# Antibody substitutions against a HicB-like antitoxin

The binder, an antibody Fv, covers a patch of a HicB-like antitoxin domain from Secundilactobacillus, where hydrophobic strand residues lie among charged side chains and polar helix surfaces. All structures and binding outcomes here come from computation, and none is a measurement.

Target sequence: MAQRLVYPAIFDPTVMINRVQITVPDVPGVKVMGTTNEQAAQKAAEAVGKELVKSNDELPVPSTPGELKTKPGQTVSFIVLDLDEYRK

Starting design: VH: EVQLVESGGGLVQPGGSLRLSCAASGYIFSVYFVNWVRQAPGKGLEWVGDIFPSGGSTNYNQNFKDRFTISRDKSKNTAYLQMNSLRAEDTAVYYCARGLNLNLALQILGYWGQGTLVTVSS VL: DIQMTQSPSSLSASVGDRVTITCRASESISDSYLSSLNWFQQKPGKAPKLLIYSASTLQSGVPSRFSGSGSGTDFTLTISSLQPEDFATYYCHQSSLNSSAFGQGTKVEIK

Predicted structure:
Amino acid sequence: MAQRLVYPAIFDPTVMINRVQITVPDVPGVKVMGTTNEQAAQKAAEAVGKELVKSNDELPVPSTPGELKTKPGQTVSFIVLDLDEYRK
Amino acid sequence: EVQLVESGGGLVQPGGSLRLSCAASGYIFSVYFVNWVRQAPGKGLEWVGDIFPSGGSTNYNQNFKDRFTISRDKSKNTAYLQMNSLRAEDTAVYYCARGLNLNLALQILGYWGQGTLVTVSS
Amino acid sequence: DIQMTQSPSSLSASVGDRVTITCRASESISDSYLSSLNWFQQKPGKAPKLLIYSASTLQSGVPSRFSGSGSGTDFTLTISSLQPEDFATYYCHQSSLNSSAFGQGTKVEIK
Repeated sequence: MAQRLVYPAIFDPTVMINRVQITVPDVPGVKVMGTTNEQAAQKAAEAVGKELVKSNDELPVPSTPGELKTKPGQTVSFIVLDLDEYRK
Repeated sequence: EVQLVESGGGLVQPGGSLRLSCAASGYIFSVYFVNWVRQAPGKGLEWVGDIFPSGGSTNYNQNFKDRFTISRDKSKNTAYLQMNSLRAEDTAVYYCARGLNLNLALQILGYWGQGTLVTVSS
Repeated sequence: DIQMTQSPSSLSASVGDRVTITCRASESISDSYLSSLNWFQQKPGKAPKLLIYSASTLQSGVPSRFSGSGSGTDFTLTISSLQPEDFATYYCHQSSLNSSAFGQGTKVEIK
């Protein structure tokens, strides 16, 4: 149970037609694009996992959804990952 | 269309083993958890455990942790429930279930298979 | 782990009656974006069907006579005008990444 991480994420279908961009404010540097919400979410989980295993720093504390700033057309959901998948 | 189809149920002796399968279709298998839930005849629903979408991480109801193992084969879009040291009280219909949507942390079980019956009897 | 207790265990009611089923959690379900209180309907020989999630959100395709309410530890499913097809057993369910617990069920019999 200790390895399941949850981070709020911004889903943005307005950046490009037929695409969804995901950013994860608590994990800077994560920005991915997918052709569906499912594909984008999977890419986001991978990007978060790869980013977090690069350092020995404490893991970022997840924000609550209300702490995220969104623009019209954007939505907030969660990226869930198993960090152990990205270790070695 | 999301579909989950359980198989592998049947009659087994106490102390025996059985592997159940949950064949998934109509969605990207590696994006969603698979949950197992059982129901003994005339009884309520009991969560057995889950397996992480893209990996081998599992959580179990403590009653089953040592006897039951959940696994998945992404190449076959199939999850498994391995049941060992079976007892009469394990007689139940076993369901697999998937979360409703991409709010994966909520584990809202929106999609269910038809169930497969396991009978443990001498 | 969170334990869910439903009341009543069974009830009999007539078509057109208002039916109320309650569910109590052993711990507060305070974090609705990381957890959900769900209601399921199950008919004999069938898999459970999701009716309501996040305490009060009606699942697509579910008749509007079903409603859910509550927060914290106390939750209610209401059927505003019972129909013959509502004969079933109803389960509350608390779900999160770390927990999945069903109530013991409430059997609704239509007289």

Numbering is sequential along each chain. The target offers a hydrophobic surface at Val6, Phe78, Val80 and Leu81, charges at Arg4, Asp82 and Glu85, and a helix bearing Glu38 and Gln42. Each variant is built on the current lead, initially the starting design, and compared with it.

## Heavy-chain Val31Ile, Ser54Arg and Ala105Ser

Against the current lead, this variant likely loses on binding. In CDR-H2, Arg54 replaces a hydrogen bond to target Glu85 with a salt bridge and also bonds to target Tyr86, while Ile31 adds contact with target Glu38. However, Ser105 gives up alanine's packing on target Val6, and heavy-chain Phe52 loses target Arg4, Leu81 and Asp82. The lost packing may outweigh the polar gains.

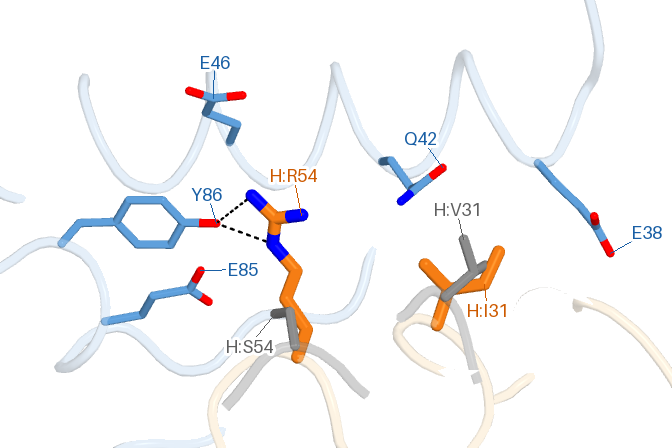
Heavy-chain Ser54Arg and Val31Ile with target Glu38, Gln42, Glu85 and Tyr86, showing old side chains in gray, new ones in orange and the target in blue. Only one of the repeated predictions is pictured each time, with dashes for its possible hydrogen bonds; the discussion ignores those that don't recur across predictions.

## Heavy-chain Ile28Ser, Gly55Asn and Asn59Glu

The predicted result is a large setback. In the lead, Ile28 rests on target Glu38, Gly55 grazes Glu85 and Asn59 lies against Arg4. Glutamate looks like a partner for that arginine, but the variant cannot be placed reliably, and any of the substitutions could be responsible.

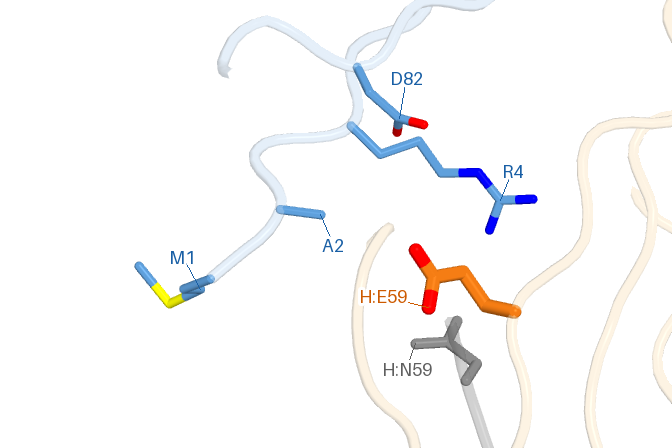
Heavy-chain Asn59Glu with target Ala2, Arg4 and Asp82.

## Heavy-chain Ser57Asp

The modelled interaction loses much of its strength. Ser57 in CDR-H2 makes a backbone hydrogen bond with target Arg4, whereas aspartate leaves no dependable binding geometry. This site may need a small, neutral residue, with target Asp82 nearby to repel an acid.

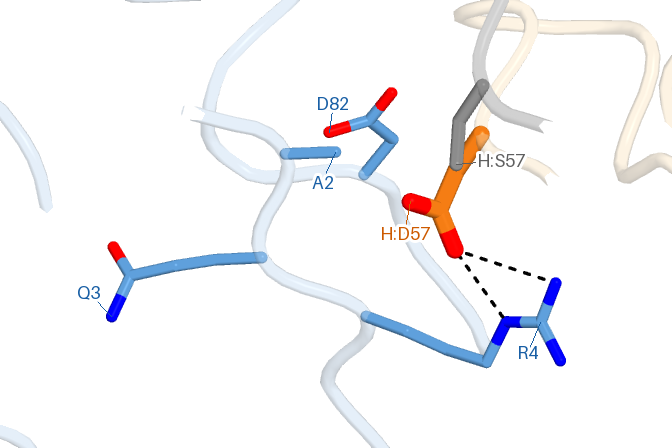
Heavy-chain Ser57Asp with target Arg4 and Asp82.

## Heavy-chain Pro53Val, Leu100Phe and Leu102Ile

In this variant, the predicted bond with the target is stronger. In CDR-H3, Phe100 brushes target Ser77, where leucine had no lasting contact, and Ile102 leaves Asn37 and Glu38 to graze Phe78. Position 53 makes no stable contact either way.

Elsewhere, heavy-chain Ile28 and Gly56 gain backbone hydrogen bonds with target Glu38 and Asp82, respectively, and Ile28 reaches Gln39, while some packing on Arg4 and Val6 disappears. The loops may be settling into a better fit. All three substitutions carry forward into the new lead.

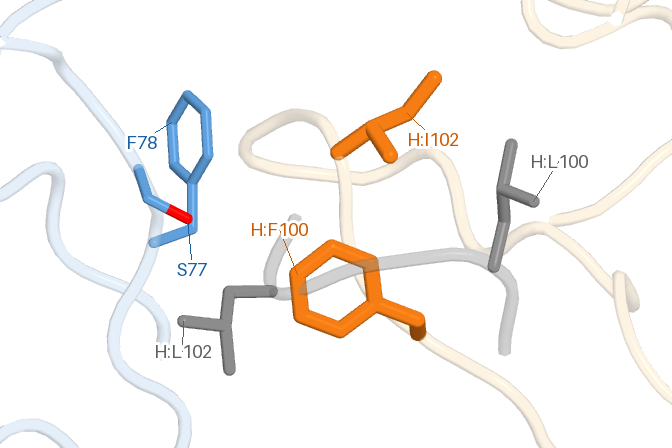
Heavy-chain Leu102Ile and Leu100Phe with target Ser77 and Phe78, the old binder overlaid on the new pose.

## Heavy-chain Ser54Asn, Gly55Asn and Asn101Met

This form is expected to grip the target far less tightly. Ser54 and the Gly55 backbone both hydrogen-bond to target Glu85 in the lead, while Asn101 has no regular partner. The variant has no trustworthy placement, perhaps because larger residues distort the CDR-H2 turn.

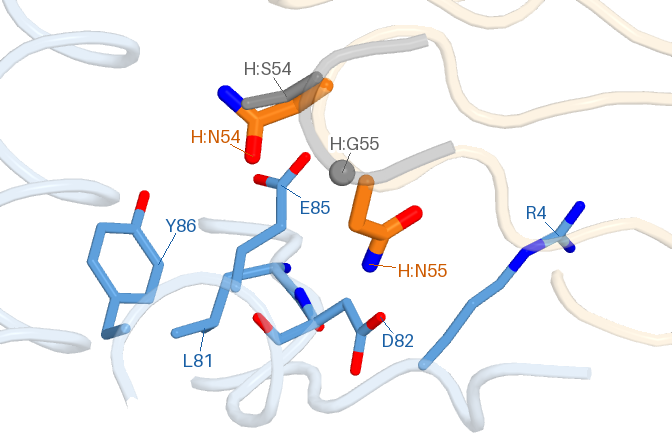
Heavy-chain Gly55Asn and Ser54Asn with target Asp82, Glu85 and Tyr86.

## Heavy-chain Ser57Leu, Asn101Phe and Leu104Gly

With these substitutions, the target is predicted to find a much looser partner. Ser57 now hydrogen-bonds to target Arg4 and Asp82 through both side chain and backbone, and leucine lacks its hydroxyl. The CDR-H3 changes affect the noncontacting Asn101 and Leu104's slight touch on target Phe78. The binding mode becomes uncertain, with no single cause isolated.

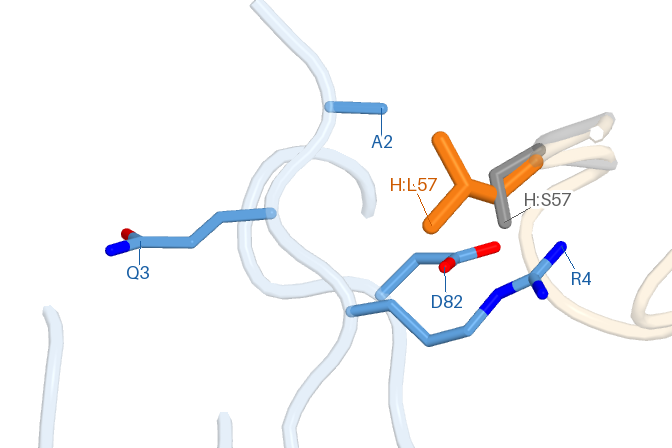
Heavy-chain Ser57Leu, overlaid on the earlier pose, with target Arg4 and Asp82.

## Heavy-chain Ser54His and Asn101Tyr

This pair likely loses heavily to the current lead. Rings replace both the serine that bonds to target Glu85 and an asparagine with no fixed contact. No convincing complex emerges, and bulk at either position could be the reason.

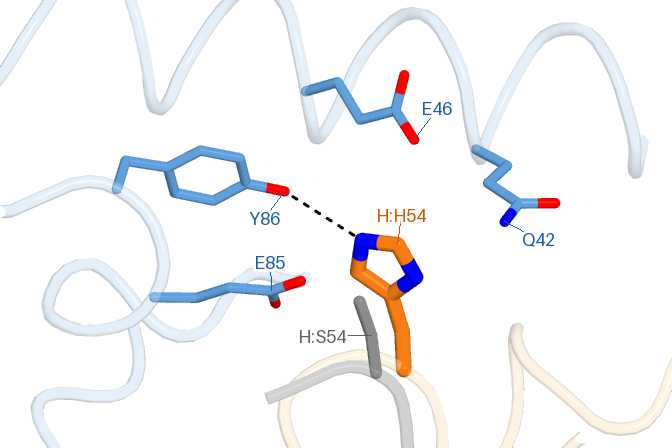
Heavy-chain Ser54His with target Gln42, Glu46, Glu85 and Tyr86.

## Heavy-chain Ser57Arg and light-chain Tyr33His

The computed outcome is a major setback. The variant removes the serine bridging target Arg4 and Asp82 and the CDR-L1 tyrosine resting on target Thr64, and its placement is unresolved. Arginine could pair with Asp82, but may be too large and too close to Arg4.

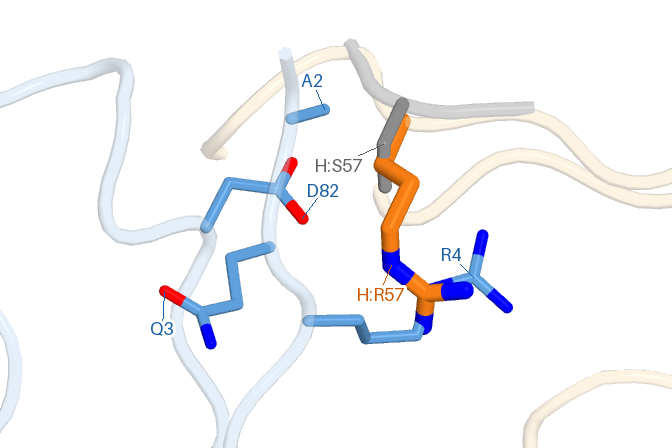
Heavy-chain Ser57Arg, overlaid on the earlier pose, with target Arg4 and Asp82.

## Heavy-chain Ser30Pro and Tyr32Arg, light-chain Tyr33Pro

The predicted interaction weakens sharply, and the binder shifts. Pro30 touches target Gln42 without serine's hydrogen bond. Arg32 abandons tyrosine's bond and packing with target Glu38, only skimming Val80, and light-chain Pro33 trades Thr64 for Pro65 and Phe78. Heavy-chain Ile28 also releases the helix. New contacts elsewhere apparently cannot replace this CDR-H1 anchorage.

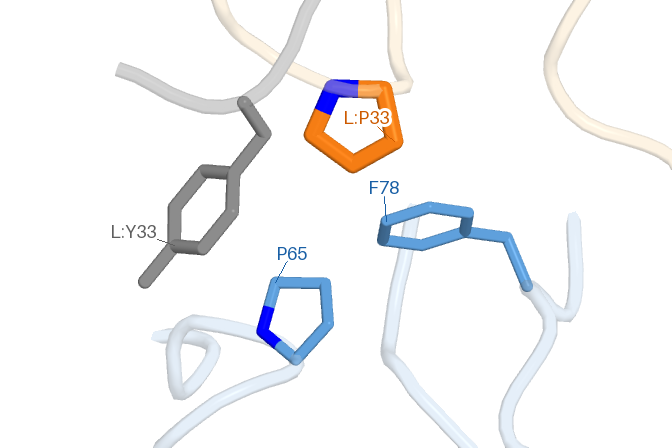
Light-chain Tyr33Pro with target Pro65 and Phe78, the old binder overlaid on the new pose.

## Light-chain Asn98Asp

The modelled bond is much weaker than in the current lead. Asn98 in CDR-L3 only grazes target Arg4, yet aspartate leaves the binder without a reliable position. That slight contact does not explain the loss.

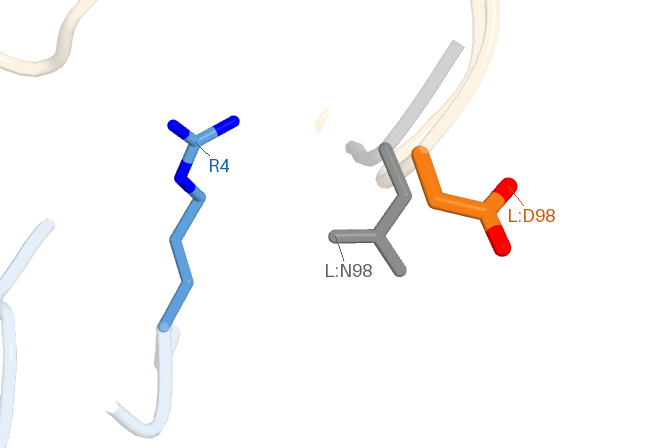
Light-chain Asn98Asp, overlaid on the earlier pose, with target Arg4.

## Heavy-chain Ser30Asn and Ser57Tyr

This variant is predicted to hold the target far more loosely. Ser30 bonds to target Gln42 and Ser57 to Arg4 and Asp82, and without them no credible arrangement appears. The result fits a need for a small residue at 57, though Asn30 may contribute.

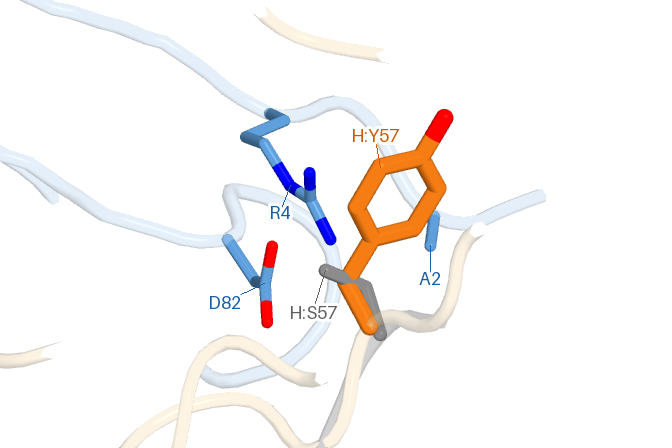
Heavy-chain Ser57Tyr, overlaid on the earlier pose, with target Arg4 and Asp82.

## Heavy-chain Ser54Lys and Asn101Gly

These changes are expected to give the target a looser partner. Lys54 replaces serine's hydrogen bond with salt bridges to target Glu46 and Glu85 and lies against Gln42. Gly101, like asparagine, has no lasting contact. Meanwhile, heavy-chain Ile28 loses target Glu38 and Gln39. As in the Arg54 variant, new salt bridges come with losses elsewhere.

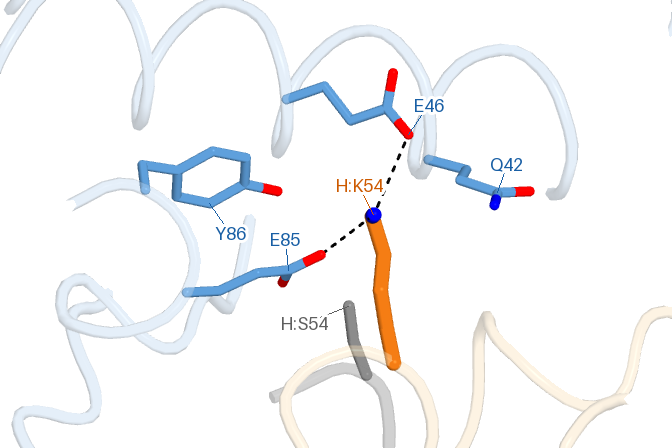
Heavy-chain Ser54Lys with target Gln42, Glu46 and Glu85.

## Heavy-chain Ser30Gly and Phe52Asp

Against the current lead, binding likely falls a long way. Glycine removes the hydroxyl that bonds to target Gln42, and aspartate replaces a ring resting on Val80 and Leu81. The complex is poorly defined, plausibly because a charge suits that hydrophobic surface badly.

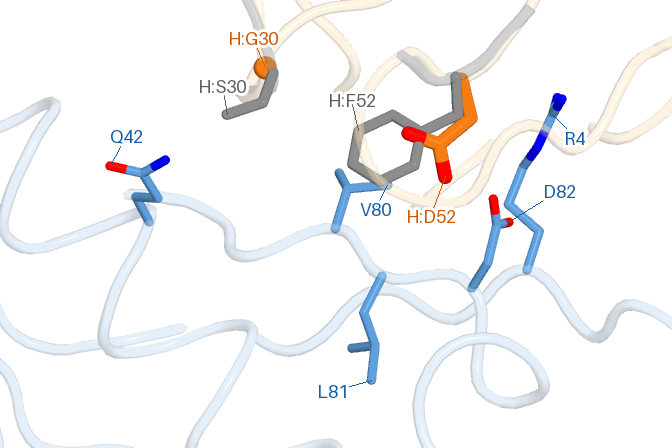
Heavy-chain Phe52Asp and Ser30Gly, overlaid on the earlier pose, with target Gln42, Val80 and Leu81.

## Heavy-chain Tyr32His

The prediction is a large setback. Histidine keeps a hydrogen bond to target Glu38 but loses tyrosine's packing against it. This single substitution suggests that the larger ring matters along with the bond.

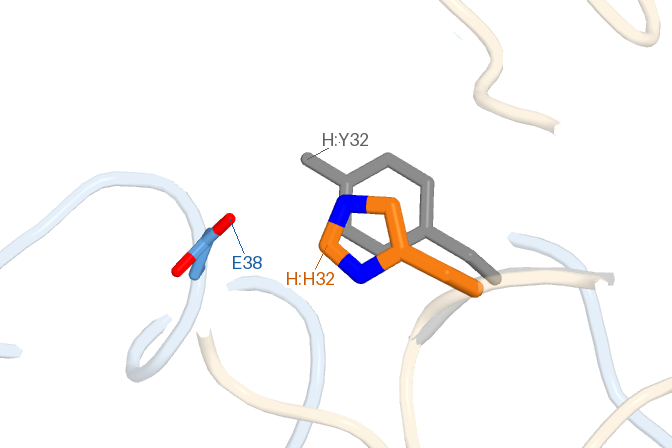
Heavy-chain Tyr32His with target Glu38.

## Heavy-chain Ile51Val and Gly55Ser

The computed interaction loses considerable strength. In the lead, Ile51 skims target Arg4 and the Gly55 backbone bonds to Glu85, but the variant cannot be positioned with confidence. The turn may need glycine's backbone freedom, although position 55 is never changed alone.

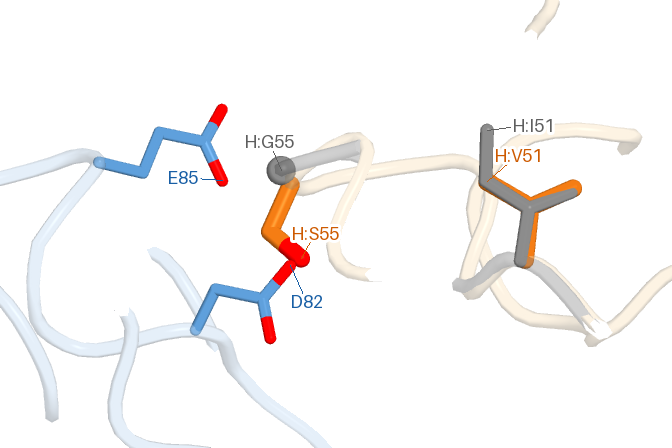
Heavy-chain Gly55Ser and Ile51Val, overlaid on the earlier pose, with target Asp82 and Glu85.

## Heavy-chain Ile28Leu and light-chain Leu37Phe

Here the predicted bond is stronger than in the current lead. Leu28 keeps the backbone hydrogen bond and packing with target Glu38, and exchanges Gln39 for Gln42. Light-chain position 37 has no persistent target contact before or after. Leucine may fit the helix better, or phenylalanine may help indirectly. Both carry forward.

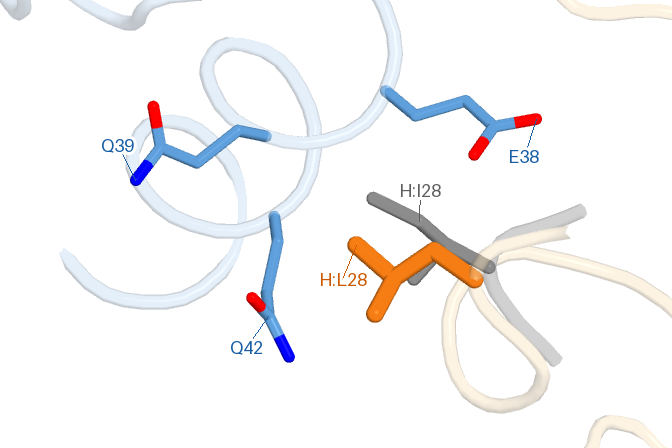
Heavy-chain Ile28Leu with target Glu38, Gln39 and Gln42.

## Heavy-chain Ser30Tyr and Phe52Val, light-chain Leu97Trp

This form is expected to grip much less tightly. It alters Ser30's bond to target Gln42, Phe52's cover of Val80 and Leu81, and light-chain Leu97, which lies on Arg4 and Val6 and makes a backbone bond with Arg4. No dependable pose results, perhaps because valine is too small or the new rings too large.

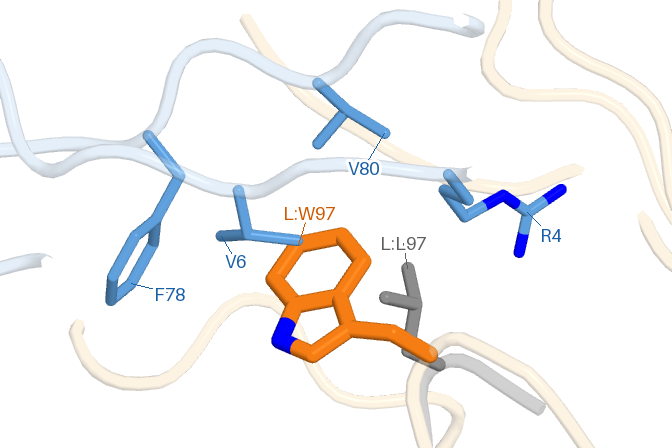
Light-chain Leu97Trp with target Arg4, Val6, Phe78 and Val80.

## Heavy-chain Asn101Asp

With this substitution, the target is predicted to find a tighter partner. Neither residue at this CDR-H3 position holds a steady contact, and heavy-chain Val31 loses its packing on target Glu38. The contacts do not explain the gain, which may come from loop shape or charge. Asp101 is kept.

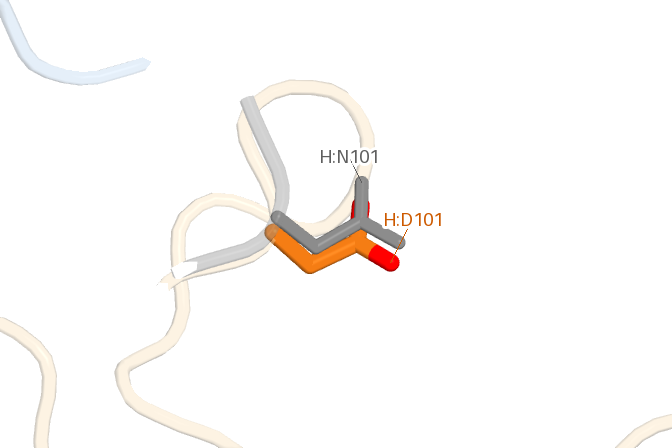
Heavy-chain Asn101Asp, with no target residue close enough to draw.

## The resulting design

The best design carries heavy-chain Ile28Leu, Pro53Val, Leu100Phe, Asn101Asp and Leu102Ile, plus light-chain Leu37Phe. It is predicted to bind far better than the starting design, with a confidently modelled interface.

Final design: VH: EVQLVESGGGLVQPGGSLRLSCAASGYLFSVYFVNWVRQAPGKGLEWVGDIFVSGGSTNYNQNFKDRFTISRDKSKNTAYLQMNSLRAEDTAVYYCARGFDINLALQILGYWGQGTLVTVSS VL: DIQMTQSPSSLSASVGDRVTITCRASESISDSYLSSFNWFQQKPGKAPKLLIYSASTLQSGVPSRFSGSGSGTDFTLTISSLQPEDFATYYCHQSSLNSSAFGQGTKVEIK

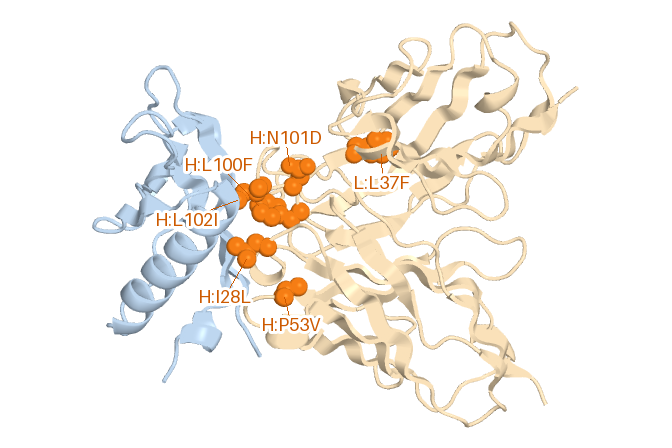
The final complex, with the target pale blue, the binder pale orange and the side chains that differ from the start as orange spheres.

## What this target wants

At the target's charged residues, the predictions favor a compact CDR-H2 turn. Heavy-chain Ser54 and Gly55 bond to Glu85, Gly56 to Asp82, and Ser57 to both Arg4 and Asp82. Heavy-chain Asp50 and framework Lys74 supply salt bridges to Arg4 and Glu85, respectively.

On the helix, they favor heavy-chain Leu28 and Tyr32 against target Glu38, with the Ser30 hydroxyl at Gln42. The strands suit hydrophobic cover: heavy-chain Phe33, Phe52 and Phe100 on Val80, Ile102 on Phe11, and Ala105 on Phe78. Light-chain Tyr33 and Leu34 also cover target Phe78, and Leu97 rests on Arg4 and Val6.

The predictions argue against heavy-chain Ser57Asp and Tyr32His and light-chain Asn98Asp, each tested alone. From combined substitutions, they also discourage enlarging heavy-chain positions 54, 55 and 57, or replacing Ser30 or Phe52. Added salt bridges do not ensure better predicted binding, whereas a change away from direct contact, such as heavy-chain Asn101Asp, can improve it.